User: The target is a GYD family protein, or possibly one domain of it, and the binder is a nanobody.

Target sequence: MKYICLMKFRKKPTREMISQNLEWIEKDKKMGVKIDAIYWTLGRYDAVVIFDAPDEKTAMRMGLERAENLSAETMVAIPAEEARRLVE

Starting nanobody: QVQLVESGGGLVQAGGSLRLACIASGRTSSINIMAWFRQAPGKEREFVAAIWVIDDWTYYGESVKGRFTISRDNAKNTVYLQMNRLKPEDTAVYFCAALSLGIPGGGALLDDAFWGQGTQVTVSS

Backbone model:
Amino acid sequence: MKYICLMKFRKKPTREMISQNLEWIEKDKKMGVKIDAIYWTLGRYDAVVIFDAPDEKTAMRMGLERAENLSAETMVAIPAEEARRLVE
Amino acid sequence: QVQLVESGGGLVQAGGSLRLACIASGRTSSINIMAWFRQAPGKEREFVAAIWVIDDWTYYGESVKGRFTISRDNAKNTVYLQMNRLKPEDTAVYFCAALSLGIPGGGALLDDAFWGQGTQVTVSS
């Protein structure tokens, strides 16, 4: 299942936050998470992550693990081709 | 365009010490973080330690905190891992990694990191 997560830092990113994320990335892969892209963004949000996860509980866990430092808005997504077929 | 070569691995008795080195070459000016990871047979890769190249700020994984020290030689693009009070559980292939964080959206993925070939550390009981 594809997810898109819009993130906002609760405080300025620190070296500890970035370094701790290196530690978490391997754990996420074990849970079946595949990260397609990460962007740090200008504007209302600070980062966007596009990823696959096996279910919504796994996607939620990723957000909860990081909640002290990040506010996350996670959306379930499907490819545009699949969405178009729903209305044809 | 960054090459990493690890050295210093080997066989050591429990309680002993080893010092790993990782020499970086190539286009190293964009590297923000040097790090060590390890992978034991049949286990997932585990983060060990990281050092920020601008000011040598360090971060350690919980399993090695207090026993391992990451350091850097500013002049040589070389990072070291001093491993003390080694345990059989520390047996693994140790990989050096180099990461460029860049402007937001860059460098945060391990798939974008430069990796060494690894050096074997074996701790016997």

Where does the nanobody sit?

Advisor: It lies along the target's helical stretch from Arg15 to Lys30, with CDR3 reaching Ile35 and Ile38 in the neighbouring sheet. The binder's CDR2 covers the Arg15 end and its framework the Lys30 end. All structures and effects here are computed, and none is confirmed by experiment. Numbering is sequential along each chain, not by an antibody scheme.

User: With that nanobody as the baseline, what does Leu99Ala/Leu110Asn do?

Advisor: It is expected to reduce affinity. Leu110 rests against the target's Ile25 and Glu26, and Leu99 grazes its Leu22, but the mutant cannot be placed reliably. Lost hydrophobic surface is a plausible cause, though neither substitution can be singled out.

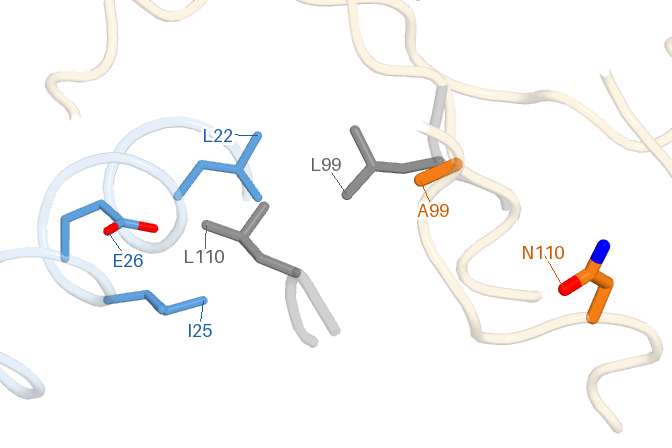
Leu99Ala/Leu110Asn near target Leu22, Ile25 and Glu26, with old side chains gray, new ones orange and target residues blue. Only one of the repeated predictions is pictured each time, with dashes for its possible hydrogen bonds; some don't hold up in repeat predictions, and the text doesn't count them.

User: What about Pro104Phe/Gly106Trp?

Advisor: This mutant is predicted to bind better and becomes the baseline. Pro104 only brushes the target's Trp40, and Gly106 has no lasting contact. Now Phe104 meets the target's Phe9 and Trp40, while Trp106 lies against its Asn21. The large rings probably cover surface that the small residues leave exposed.

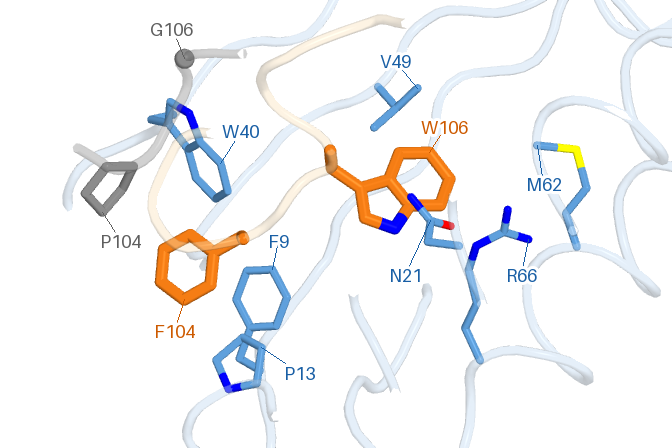
Pro104Phe/Gly106Trp with target residues including Phe9, Asn21 and Trp40.

User: And Ile33Asp, in CDR1?

Advisor: The predicted effect is negative. Ile33 lightly touches the target's Ile18 and Leu22, whereas aspartate holds no contact. The binder shifts, gaining some contacts but losing Phe37's with target Glu26. A charge may be unwelcome beside those nonpolar side chains.

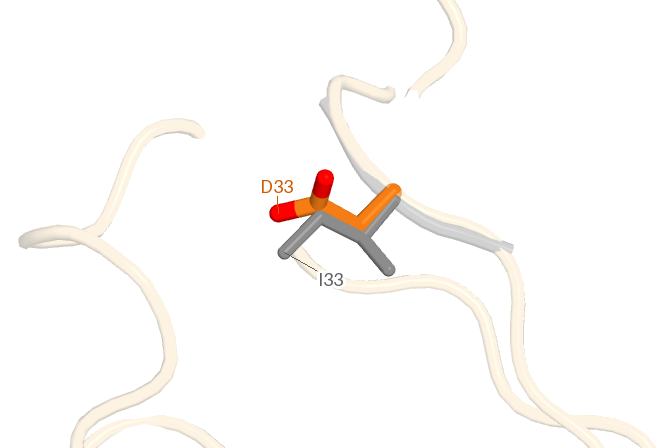
Ile33Asp, with no target residue near enough to draw.

User: How does Trp106Ser fare?

Advisor: The modelled interaction gets weaker. Serine gives up the contact with the target's Asn21 and makes no other, suggesting that the tryptophan contributes in its own right.

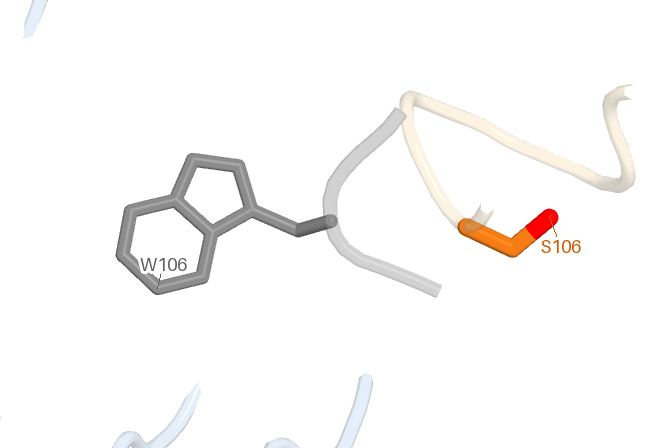
Trp106Ser, with no target residue in drawing range.

User: What does Asp111Glu do?

Advisor: Predicted affinity is about unchanged. Asp111 forms a salt bridge with the target's Lys29 in the starting design, but no longer does in this baseline. The longer glutamate only skims that lysine, and Trp106 loses target Asn21. The baseline stays.

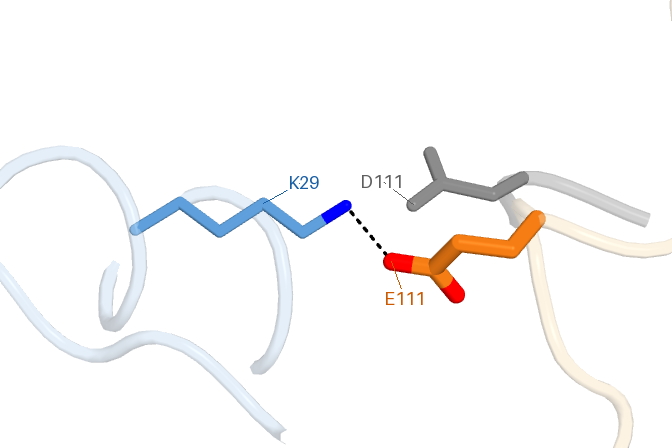
Asp111Glu beside target Lys29.

User: And Asp55Thr/Leu99Val/Gly105Ile?

Advisor: It is predicted to bind far worse, and no dependable arrangement emerges. Threonine cannot keep Asp55's salt bridge to the target's Arg15, valine shortens a side chain touching its Leu22, and isoleucine adds bulk near its Ile18. Any of these could be responsible.

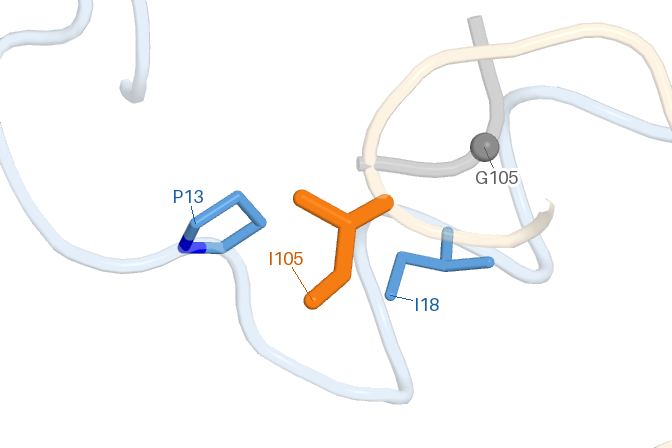
Gly105Ile near target Pro13 and Ile18.

User: What about Ile54Val/Tyr59Phe/Pro104's replacement going to serine, that is, Ile54Val/Tyr59Phe/Phe104Ser?

Advisor: The predicted effect is neutral, so the baseline holds. Position 54 stays out of contact. Phe59 still covers the target's Ser19 and Gln20, but lacks tyrosine's hydrogen bond to its Glu23. Ser104 keeps target Trp40 and loses Phe9. Neither the hydroxyl at 59 nor the ring at 104 looks essential here.

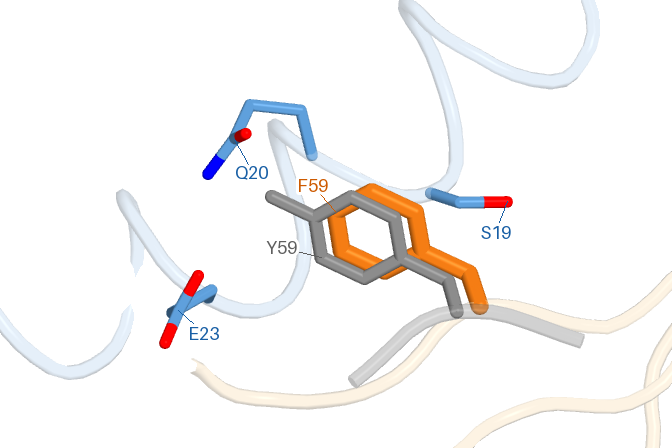
Tyr59Phe with target Ser19, Gln20 and Glu23.

User: And Asp55Pro/Gly105Met/Asp111Tyr?

Advisor: This mutant is far less likely to bind, by the model, and its position on the target is uncertain. Asp111 has no stable contact to lose, but again the partner of target Arg15 is removed and the glycine near target Ile18 is enlarged. Because those changes come together both times, their effects cannot be separated.

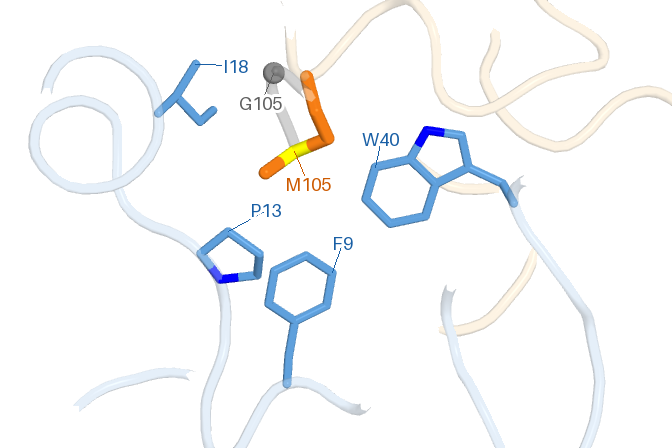
Gly105Met near target Phe9, Pro13, Ile18 and Trp40.

User: How does Ile103Pro/Gly107Val/Ala108Ile do?

Advisor: It is expected to enhance affinity and becomes the baseline. Previously, of these positions, only Gly107 even brushes the target, at Ile38 and Trp40. Now Pro103 meets target Trp40, and Ile108 covers both Ile38 and Trp40. Val107 touches the target's Leu22 and forms a backbone hydrogen bond with its Asn21. Together they seem to fill the hydrophobic space between helix and sheet.

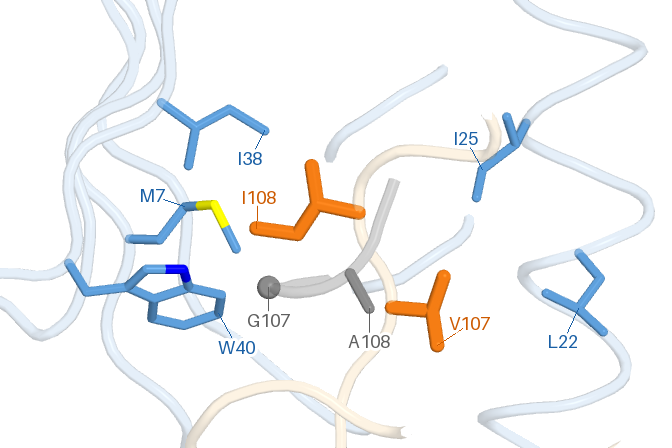
Gly107Val/Ala108Ile with target residues including Leu22, Ile25, Ile38 and Trp40.

User: What about Ile54Val alone?

Advisor: Modelled binding stays about level, and it is not kept. Neither side chain holds a target contact. Trp106 loses a contact with target Asn69, apparently at little cost.

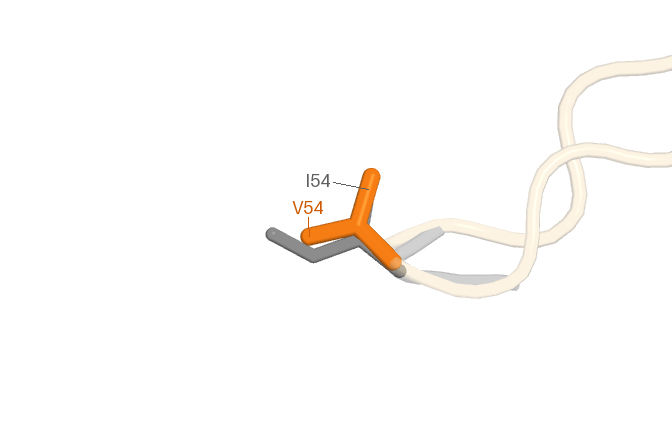
Ile54Val, with no target residue close enough to show.

User: And Trp106Lys?

Advisor: It is predicted to bind worse. In this baseline, Trp106 nestles among the target's Phe9, Pro13, Met17, Ile18, Asn21 and Asn69. Lysine reaches only target Trp40, and the binder's Pro103 and Phe104 also lose contacts. A slender, charged chain is probably a poor substitute for a broad ring in this largely nonpolar pocket.

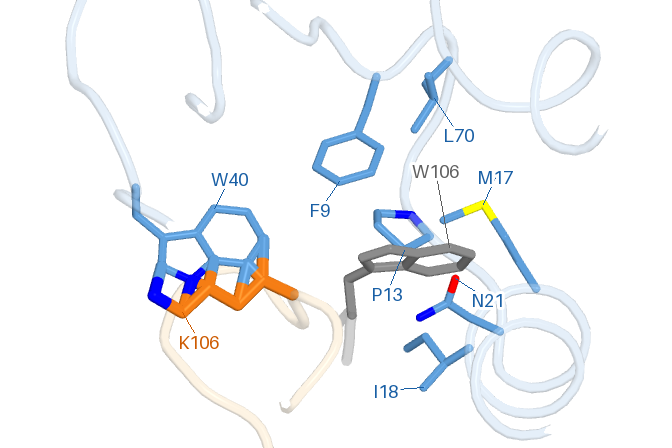
Trp106Lys with target residues including Phe9, Met17, Ile18 and Trp40.

User: What does Leu99Pro do?

Advisor: The modelled interaction gets far stronger, making this the baseline. Proline sits firmly against the target's Leu22, which leucine only grazes. Further along the loop, Phe104 trades target Trp40 for Pro13, and Trp106 trades target Asn69 for Trp40 and Leu70. Proline restricts the backbone, so it may hold CDR3 in a shape that fits.

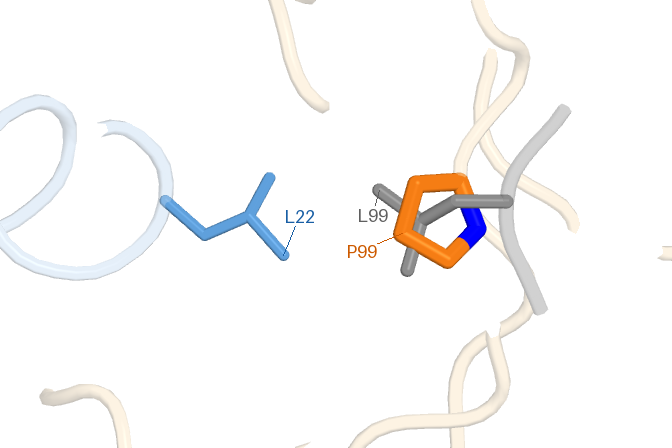
Leu99Pro against target Leu22.

User: And Ile54Val on this baseline?

Advisor: Again, predicted affinity hardly moves, and isoleucine stays. Valine makes a glancing contact with the target's Arg15, which isoleucine lacks, but it seems too slight to matter.

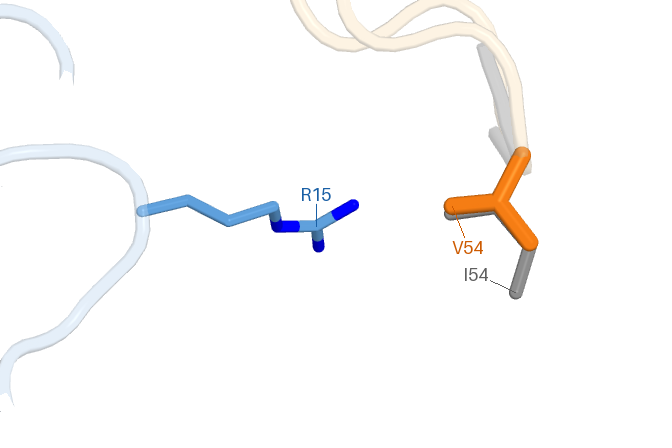
Ile54Val near target Arg15.

User: How about Leu101Val?

Advisor: The predicted effect is negative. Leucine's light touch on the target's Ile18 disappears. So do the backbone hydrogen bond between binder Glu62 and target Glu23, and Phe104's contact with target Asp46.

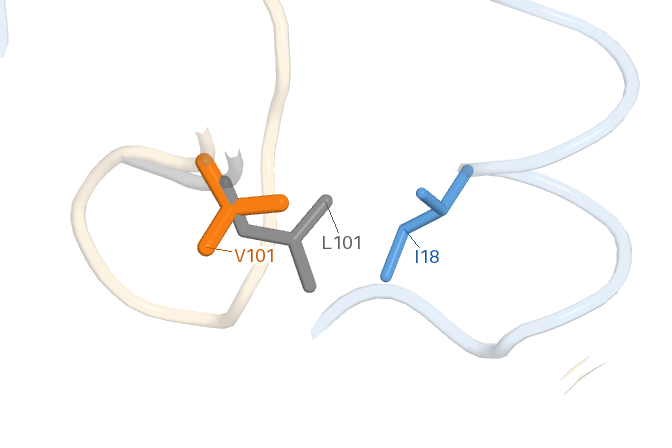
Leu101Val near target Ile18.

User: And Leu101Ile?

Advisor: It is expected to reduce affinity sharply. Isoleucine also misses the target's Ile18, while Phe104 loses target Pro13 and Trp106 loses target Ile18 and Asn21. Since isoleucine is the same size as leucine, shape is the likelier issue. Both valine and isoleucine branch next to the backbone, which may distort the loop.

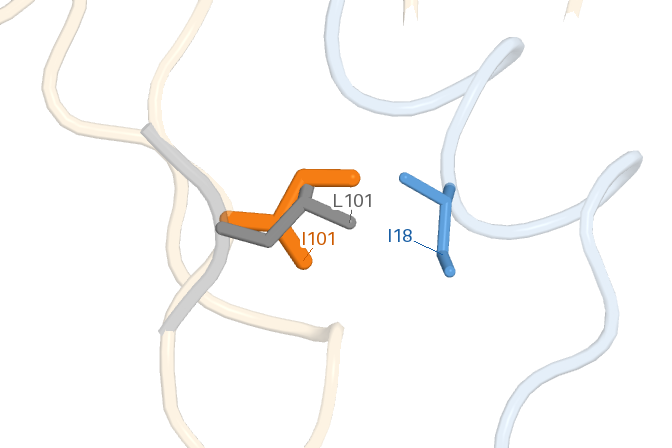
Leu101Ile near target Ile18.

User: What about Asn32Asp/Ile54Val?

Advisor: It is predicted to bind about as well as the baseline, which stays. Position 32 is off the interface with either residue, and Val54 again just skims the target's Arg15.

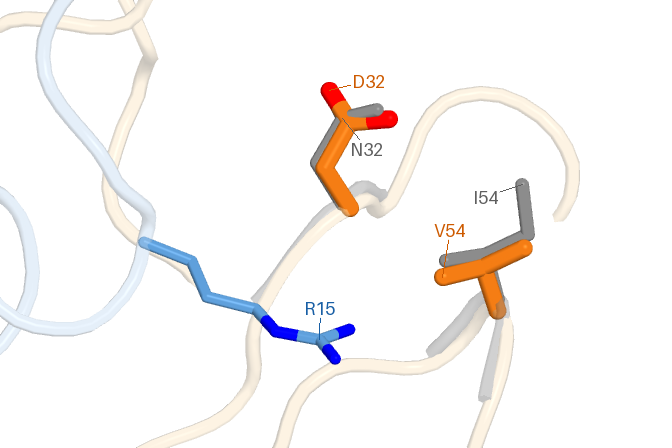
Asn32Asp/Ile54Val, with target Arg15.

User: And Tyr59Asn?

Advisor: The modelled interaction gets far weaker, with no trustworthy placement. Tyrosine lies across the target's Ser19 and Gln20 and hydrogen-bonds to its Glu23. Phenylalanine is tolerated in the earlier combined mutant, so the ring probably matters more than the hydrogen bond.

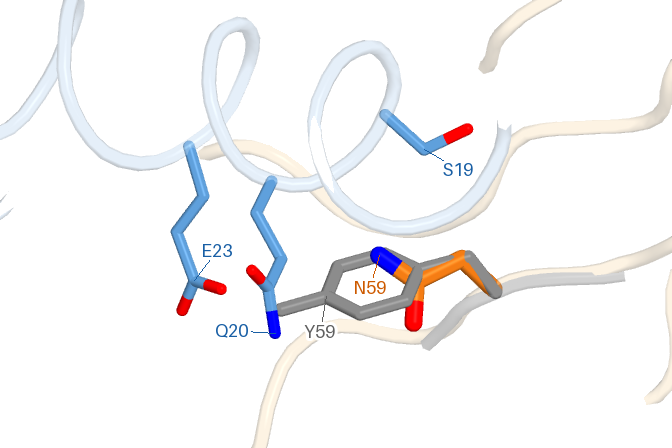
Tyr59Asn with target Ser19, Gln20 and Glu23.

User: What does Ile108Trp do?

Advisor: Expected affinity is essentially the same, so isoleucine remains. Tryptophan keeps the contacts with the target's Ile38, Trp40 and Val49 and adds its Met7, while Phe104 loses target Asp46. There appears to be room for extra bulk, but no net reward.

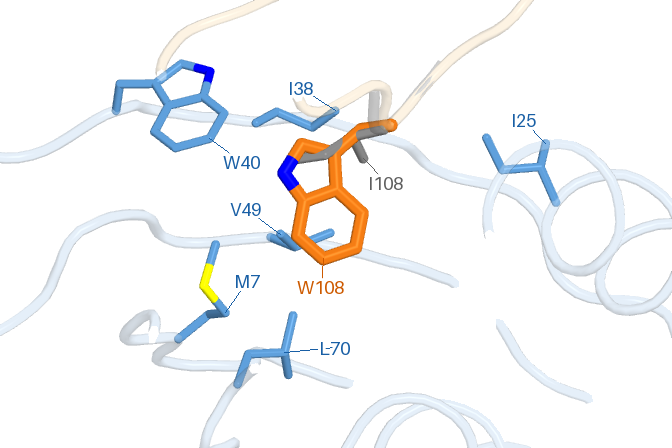
Ile108Trp with target residues including Met7, Ile38, Trp40 and Val49.

User: And Pro99Val/Trp106Arg?

Advisor: This mutant is predicted to bind far worse. Valine loses the target's Leu22, and arginine leaves the tryptophan's pocket, only brushing target Trp40. Val107 also comes away from target Leu22 and Ile25. Each substitution removes a residue that earlier mutants favor, so both may contribute.

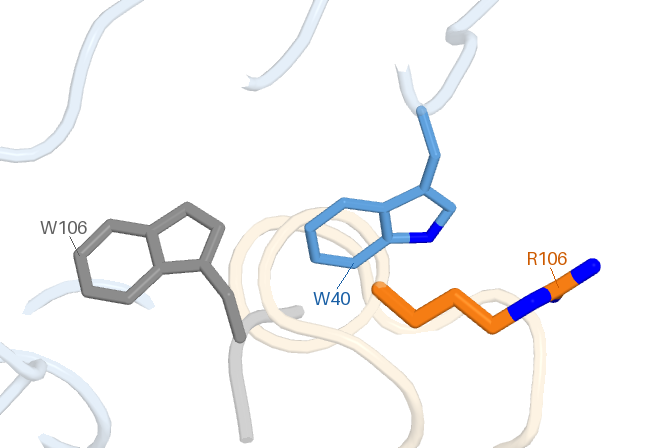
Pro99Val/Trp106Arg, with target Trp40.

User: Which design is best overall?

Advisor: The baseline reached with Leu99Pro. It carries Leu99Pro/Ile103Pro/Pro104Phe/Gly106Trp/Gly107Val/Ala108Ile, all in CDR3, and is predicted to bind far better than the start, with a confidently modelled interface.

Its sequence: QVQLVESGGGLVQAGGSLRLACIASGRTSSINIMAWFRQAPGKEREFVAAIWVIDDWTYYGESVKGRFTISRDNAKNTVYLQMNRLKPEDTAVYFCAAPSLGPFGWVILLDDAFWGQGTQVTVSS

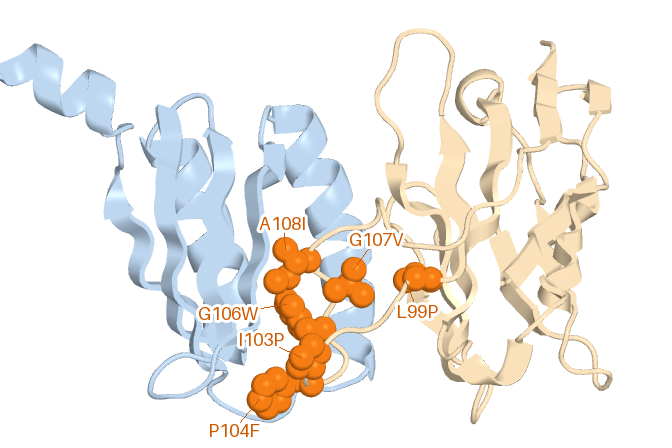
The final complex, with the target pale blue, the binder pale orange and changed side chains as orange spheres.

User: So what does this target want from a binder?

Advisor: The predictions favor a well-shaped, hydrophobic CDR3 between the target's helix and sheet. The clearest preferences are tryptophan at binder position 106, in the pocket around target Phe9, Met17, Ile18 and Trp40, proline at 99 against target Leu22, and leucine at 101. Pro103, Val107 and Ile108 are favored as a group, with tryptophan also tolerated at 108. The binder's Leu109 and Leu110 extend the nonpolar cover to target Ile35 and Ile25.

Outside CDR3, the predictions favor an aromatic ring at binder position 59, over target Ser19 and Gln20. The salt bridges from binder Asp55 to target Arg15 and from binder Arg45 to target Glu26 persist, though neither is tested alone.

They disfavor small polar or charged residues at binder position 106, valine or isoleucine at 101, aspartate at 33 and asparagine at 59. Enlarging Gly105 while replacing Asp55 also fares poorly, whereas conservative changes at 32, 54 and 111 make little predicted difference.